Point mutations in a minibinder against a lipocalin-domain protein

The target is a lipocalin/cytosolic fatty-acid binding domain-containing protein from Eutheria.

Target sequence: MPAGLQSAVLGVVILVQARMAVQPDLDSQKIVGFWREVGVASDHNLALHTPKRLEGLFLTLNGANLTVKVVYNNSGSCETEKIVGSEMDVSGKFIFPGRRELQVLDTDYEHYAILRVSLHWRGSDFEVLKYFSRSLQDENEPGFWKFRELTADTGLYLVARQGRCAQLLKEVSV

Starting binder sequence: MFSKKEKKEIEKVIKKAIELGFKNPEELGFSKKVTFDDVFNYVMSVFLRNSFGSPRYIEKLEKLIEKELKKKIKERKK

Computed backbone of the complex, before any changes:
């Protein structure tokens, strides 16, 4: 028996993502380097308050392989994780072990990136949209109005201003 | 395994999510008779929405959430 209901849910999610997702001209080589998480939009307030907080990413791309070095603030302690994903047929969309996907929704390469991070778990899809900045400083974020528009319908927001672990990531990765 | 400090913080969120699963079942789309799986999947979704968590991290969460949910169900029967 095929998972018809679960397949229908996946089909709907794929269609919605395709409408939102693709800048056909994305240059994946230009997204490499340091990114600090500035904003997170979620449909659930409690999800914004889990104790392990992503603070930054360092991206490297070798062929189709995207290596993501992630830094977390875990109740005051900085922890790193390295994961390797592959670029899919759609530019700017990457698949990782465990059915995780990362997709670049919008970026100017030099200042900001809006990412969709999703996971498929037990027949359901979970996603969050995140705003990243190249800068360690709290400054005018030129893409934030686009992030607000993309997440306007049901978004709850967390704006991250601290970046101690992100700062450490940038320092050791340069 | 989670560190001692990390486990305490995760358990706080788990306990709050379990409370919401039983308190607001209609708002969460559960049937009128709330099942173990309804609440378990809901609590997992709280963590999965905002995570780059590895498969191992997810497995550790599953075990901890199952344990806390079983405790809560016992407490409700008393």
């Amino acid at each position: 028996m095929p998972a018809g209901l679960q397949s229908a849910v996946l089909g709907v999610v794929i269609l919605v993502q395709a409408r939102m997702a693709v800048q056909p001209d994305l240059d994946s080589q230009k997204i490499v380097g340091f990114w600090r998480e500035v904003g997170v939009a979620s449909d659930h307030n409690l999800a914004l308050h889990t104790p392990k907080r992503l603070e930054g990413l360092f991206l490297t791309l070798n062929g189709a392989n995207l290596t993501v070095k992630v830094v977390y603030n875990n109740s005051g302690s900085c922890e790193t994780e390295k994961i390797v994903g592959s670029e899919m047929d759609v530019s700017g969309k990457f698949i990782f072990p465990g059915r995780r996907e990362l997709q670049v929704l919008d970026t100017d390469y030099e200042h900001y990136a809006i990412l969709r991070v999703s996971l498929h778990w037990r027949g359901s899809d979970f996603e969050v949209l995140k705003y990243f900045s190249r800068s360690l400083q709290d400054e005018n974020e030129p893409g934030f109005w686009k992030f607000r528009e993309l997440t306007a319908d049901t978004g709850l927001y967390l704006v991250a201003r601290q970046g101690r672990c992100a700062q450490l990531l940038k320092e050791v990765s340069v | 395994m989670f560190s001692k400090k990390e486990k305490k913080e995760i358990e706080k969120v788990i306990k709050k999510a379990i409370e919401l699963g039983f308190k607001n079942p209609e708002e969460l789309g559960f049937s009128k008779k709330v099942t173990f799986d309804d609440v378990f999947n809901y609590v997992m979704s709280v963590f999965l929405r905002n995570s780059f968590g590895s498969p191992r991290y997810i497995e550790k969460l599953e075990k901890l959430i199952e344990k806390e949910l079983k405790k809560k169900i016992k407490e409700r029967k008393k």

All structures and mutational effects described here are computed predictions, plausible but not verified by measurement.

Mutant 1. After S45T, in helix 2, the binder is predicted to bind much as the starting design does. Binder S45 rests against target F126, whereas threonine, with its extra methyl group, meets target loop residues H44 and L46 in a shifted pose. Binder F40 and M44 take over the contact with F126, but M44 leaves target W121 and binder R49 loses its salt bridge to target D43. Gains and losses appear to cancel. The starting design remains the template, the best design so far, on which each mutation is made.

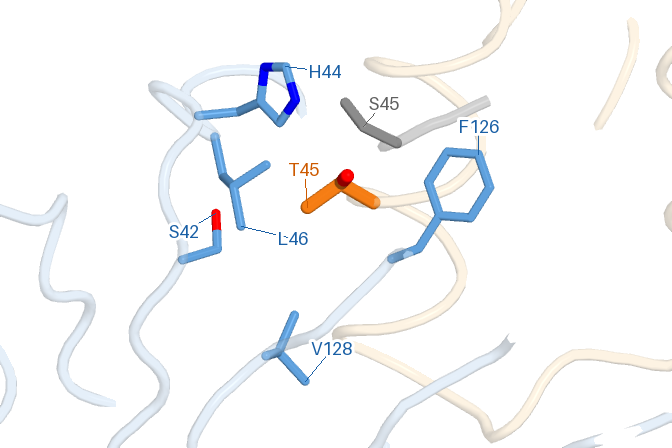
S45T with the old binder laid onto the new pose, showing the old side chain in gray, the new one in orange and target residues, including H44, L46 and F126, in blue. These views use one predicted model apiece and draw its polar contacts as dashes; some don't hold up in repeat predictions, and the text doesn't count them.

Mutant 2. With R49K, in helix 2, the binder is expected to hold the target about as well as before. Lysine preserves the positive charge and the salt bridge to target D43. It also hydrogen-bonds to target H44 and lies against H44 and F126, but these additions bring no evident benefit, and the mutation is not kept.

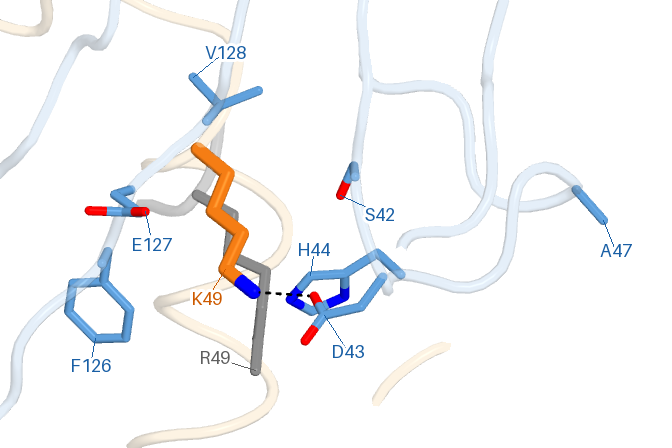
R49K beside target D43, H44 and F126.

Mutant 3. The N41T mutant and the template are predicted to bind about equally. Binder N41, in helix 2, only grazes target W121 and R122, while threonine settles against target H44 and F126 as the pose shifts. Elsewhere, binder E6 loses its hydrogen bond to target N74, which may offset the new packing. The template is unchanged.

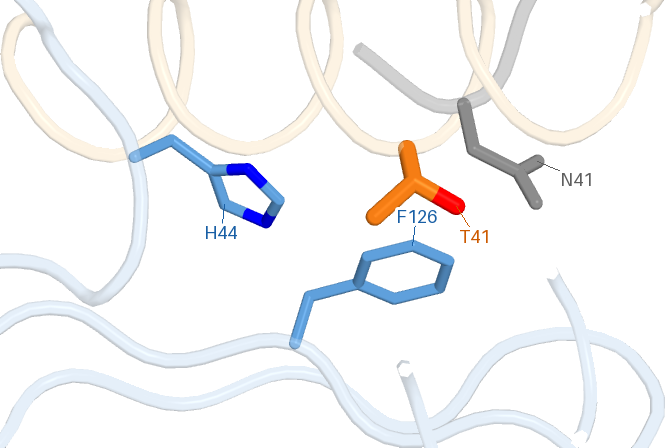
N41T near target H44 and F126, with the old binder laid onto the new pose.

Mutant 4. The R49H mutant is expected to engage the target about as strongly as the template does. The shorter, mostly neutral histidine gives up the salt bridge to target D43. It instead hydrogen-bonds to target S42, touches V128 and forms a backbone hydrogen bond with K130. The salt bridge thus seems replaceable, although arginine stays in the template.

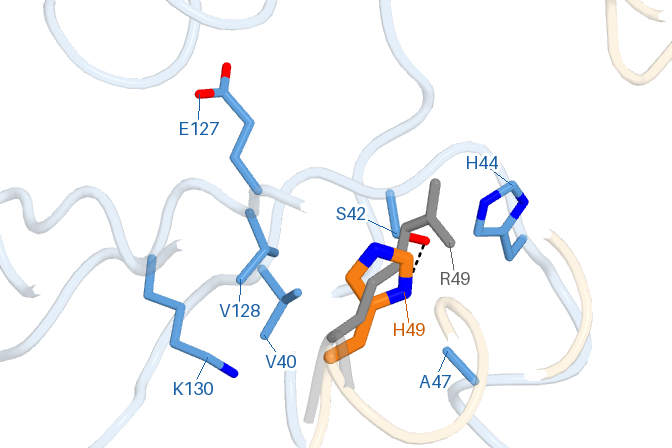
R49H near target S42, V128 and K130, with the old binder laid onto the new pose.

Mutant 5. The modelled grip of the Y57W mutant is about as tight as before. Binder Y57, in helix 3, leans on target K52, whereas tryptophan finds no stable partner on the target. Binder F40 and M44 gain contact with target F126, and binder E6 parts from target N74. Either the K52 contact is dispensable or the other changes compensate for it. Tyrosine is retained.

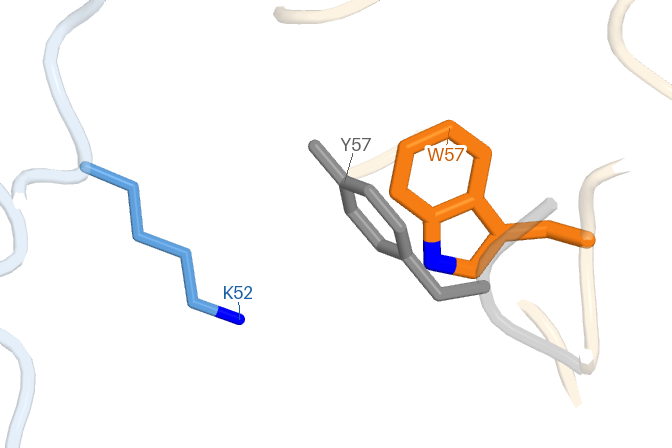
Y57W beside target K52.

Mutant 6. Here G53L, in the loop between helices 2 and 3, raises predicted binding. Glycine offers only a backbone hydrogen bond to target R100. Leucine keeps that bond and adds packing against target K52, whose long methylene chain can accommodate a nonpolar neighbor. Binder N50 also gains a hydrogen bond to the K52 backbone, and binder E9 and V46 reach target S75 and H44, respectively. The benefit may come from a better-seated loop as much as from the leucine contact itself. G53L enters the template.

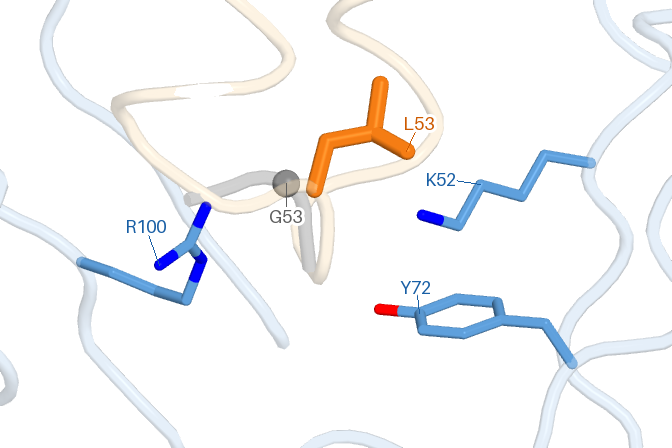
G53L with target K52, Y72 and R100.

Mutant 7. After N50Q, in the same loop, the binder is predicted to bind more tightly. Glutamine, longer by one methylene, loses the hydrogen bond to the backbone of target K52 and only brushes target residues such as T50 and R53, so its own contacts do not explain the gain. The effect may be indirect, since binder F52, P55 and I58 gain packing against target F96, G98 and L119, respectively, although F52 leaves target L57. The template now carries G53L and N50Q.

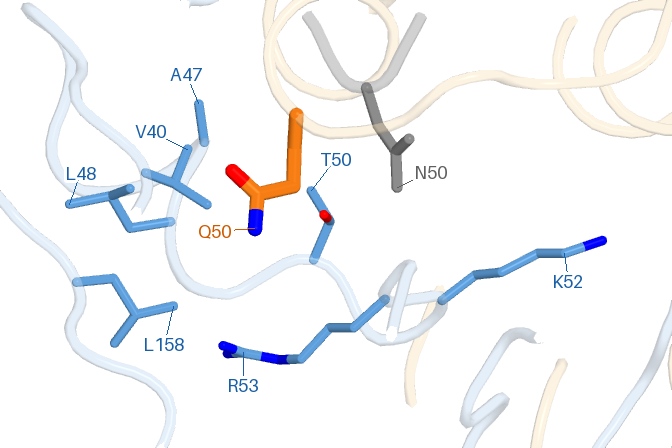
N50Q among target A47, L48, T50, K52 and R53.

Mutant 8. With Y57K, the binder is expected to bind the target less avidly. Lysine forms a salt bridge with target E81, but it also puts a positive charge beside target K52, where the tyrosine ring lies in the template. The pose shifts, and binder K5 and E6 lose their hydrogen bonds to target S75 and N74. Charge repulsion and removal of the ring plausibly outweigh the new ion pair. The mutation is discarded.

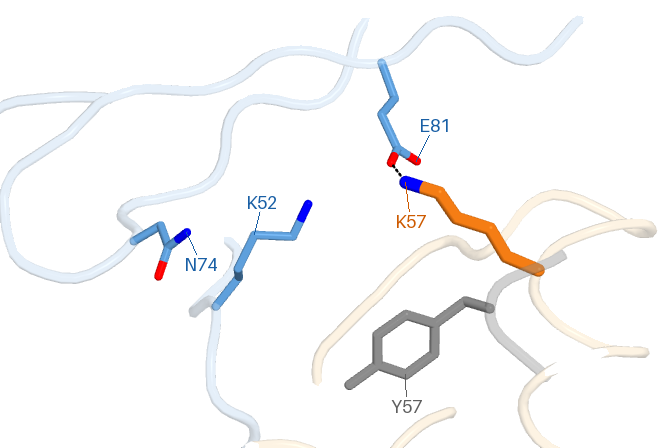
Y57K with target K52, N74 and E81.

Mutant 9. Set against the template, the E9D mutant is predicted to bind about the same. The shorter aspartate, in helix 1, still touches target P51 and hydrogen-bonds to target S75. Its packing against S75 is lost, as is the bond from binder K5 to the S75 backbone, apparently at little cost. Glutamate stays.

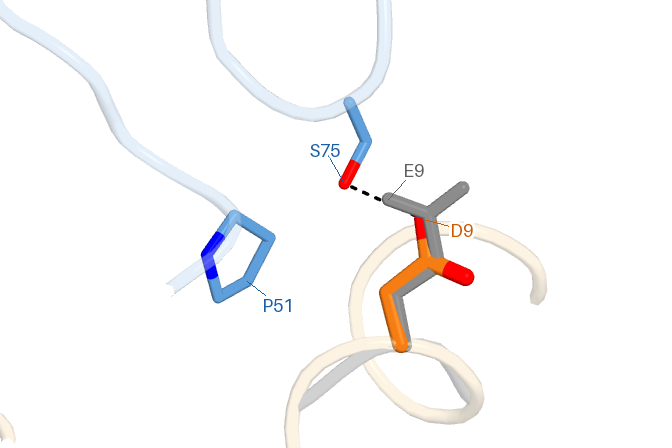
E9D beside target P51 and S75.

Mutant 10. The L53S mutant is expected to engage the target less strongly than the template does. In this template, binder L53 makes only glancing contact with target K52 and R100, and serine is similarly loose near target Y72, E81, I83 and R100. The pose shifts, with binder V13 and K16 leaving target L46. Direct contacts explain little, but leucine outperforms both glycine and serine, suggesting that nonpolar bulk helps position the loop. Leucine is retained.

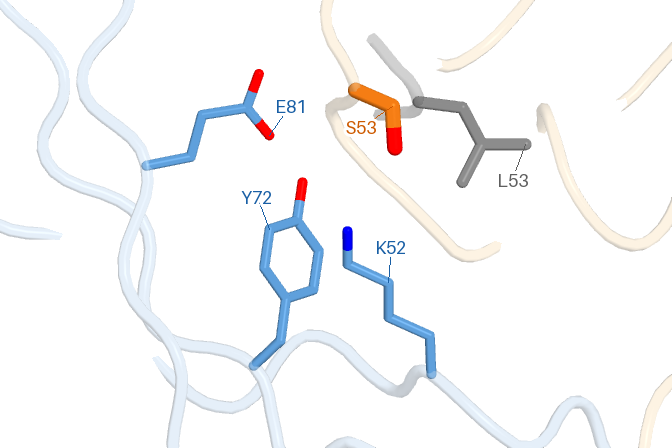
L53S near target K52, Y72 and E81.

Mutant 11. The modelled grip of the E6R mutant is far looser than before. Binder E6, in helix 1, hydrogen-bonds to target N74 while lying close to the like-charged target E79. Arginine turns that repulsion into a salt bridge and still touches N74, but lacks the hydrogen bond. Binder K5 also loses its bond to target S75, and binder F52 and P55 lose packing against target R100 and G98. These changes do not readily explain so large a drop, since mutants 3 and 5 tolerate loss of the N74 bond. The template keeps glutamate.

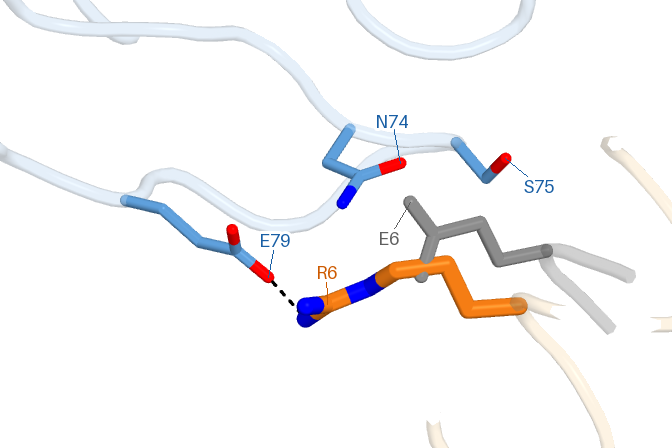
E6R with target N74, S75 and E79.

Mutant 12. Here Y42S, in helix 2, lowers predicted binding. Binder Y42 both lies against target H44 and hydrogen-bonds to it, a natural pairing of two polar aromatic side chains. Serine has a hydroxyl too, but is presumably too short to reach, and makes no lasting contact. Binder P55 and I58 also come away from target G98 and L119. The mutation is not carried forward.

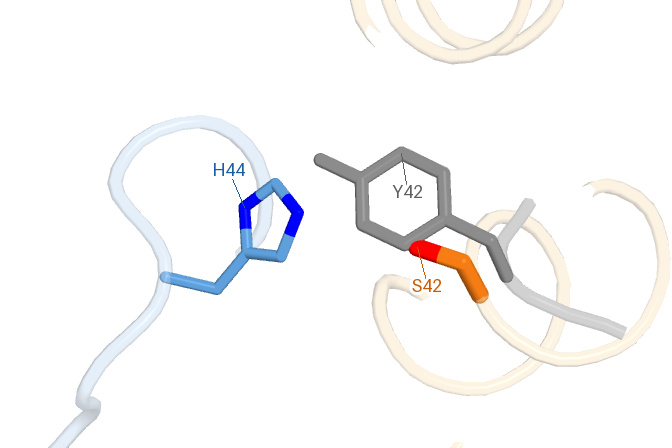
Y42S beside target H44.

Mutant 13. After Y57V, the binder is predicted to bind much more loosely. Valine loses the contact with target K52 and gains no stable replacement, and the pose shifts, drawing binder V13 and K16 off target L46. Tryptophan loses the same K52 contact without penalty, so that loss alone is an unlikely cause. The three substitutions together suggest that a large aromatic residue here helps maintain the binder's shape or orientation. Valine's low helix propensity may add to the cost. Tyrosine stays.

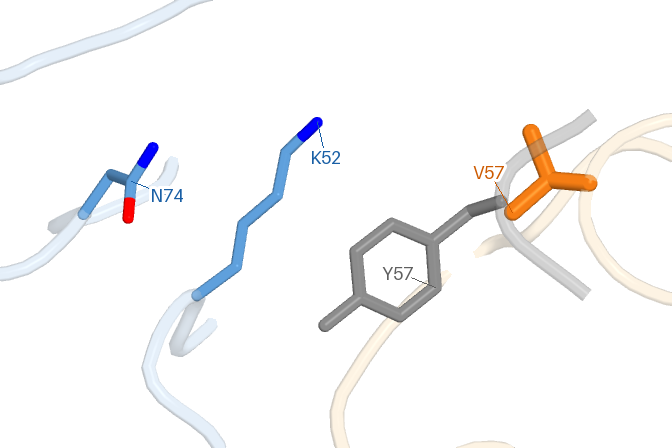
Y57V near target K52 and N74.

Mutant 14. With M44F, in helix 2, the binder is expected to bind the target more avidly. Methionine touches target W121, whereas phenylalanine contacts both W121 and F126, and its rigid ring plausibly fits this aromatic patch better. The pose shifts, bringing binder K16, L20 and V46 against target L48 while binder K5 loses its bond to target S75. Contacts with target L48 also arise in mutants 8, 10 and 13, which fare worse, so aromatic packing is the likelier source of the gain. M44F joins the template.

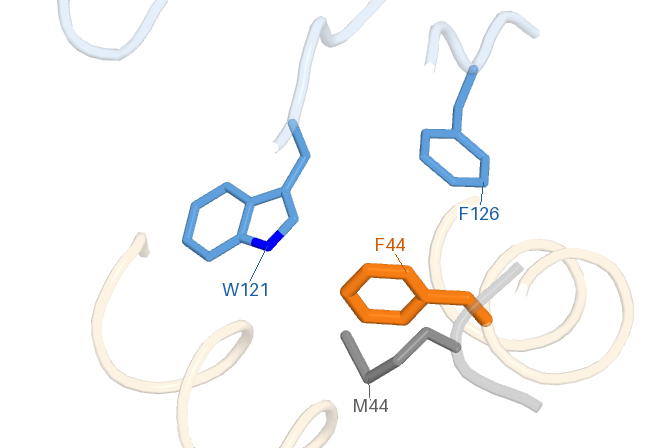
M44F with target W121 and F126.

Mutant 15. The P55A mutant is predicted to bind far more weakly than the template, although it cannot be placed on the target with confidence. Binder P55, at the start of helix 3, only skims target R100 and W121, and no contacts can be reliably assigned to alanine. Proline restricts the backbone and may hold the preceding loop in shape, but this explanation is conjecture. Proline is retained.

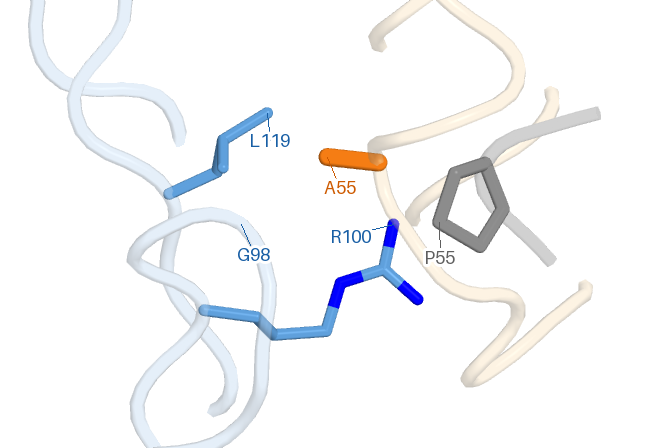
P55A with target G98, R100 and L119.

The best design overall is mutant 14, which carries M44F, N50Q and G53L. Its interface is modelled with confidence, and it is predicted to bind far better than the starting design.

Final binder sequence: MFSKKEKKEIEKVIKKAIELGFKNPEELGFSKKVTFDDVFNYVFSVFLRQSFLSPRYIEKLEKLIEKELKKKIKERKK

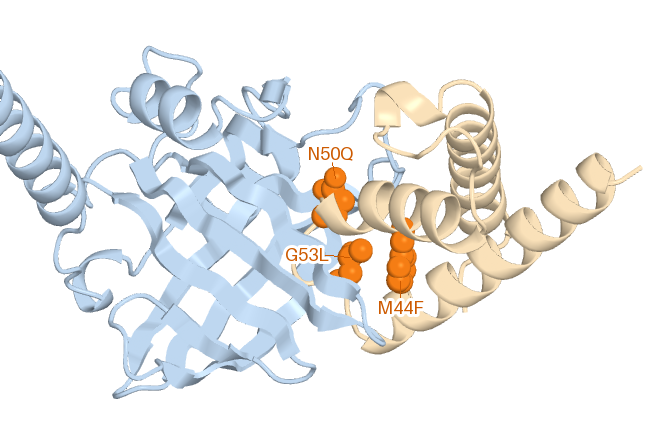
The whole final complex, with the target in pale blue, the binder in pale orange and the side chains of M44F, N50Q and G53L as orange spheres.

The predictions favor a binder that sets a loop with large nonpolar side chains against the target's strands. In the final design, binder F52, which is not itself varied, lies among target L57, V70, I83, F96, L102 and V117, while the loop backbone hydrogen-bonds to target Y72 and R100. Leucine is preferred at binder position 53, where it meets target K52 and Y72. Glutamine is preferred at position 50, where it now rests on target K52 and R53 and bonds to the backbone of target L54.

Around this loop, the predictions favor aromatic residues: binder F44 against target W121 and F126, binder Y42 against target H44, and tyrosine or tryptophan at binder position 57. They also favor keeping binder P55, possibly for its rigidity, and binder E6, which bonds to target N74. Binder positions 9, 41, 45 and 49 tolerate the substitutions tried, without benefit. The changes to avoid are small residues at binder positions 42 and 53, valine at 57, alanine at 55, and the positively charged E6R and Y57K, both of which lower predicted binding despite adding a salt bridge.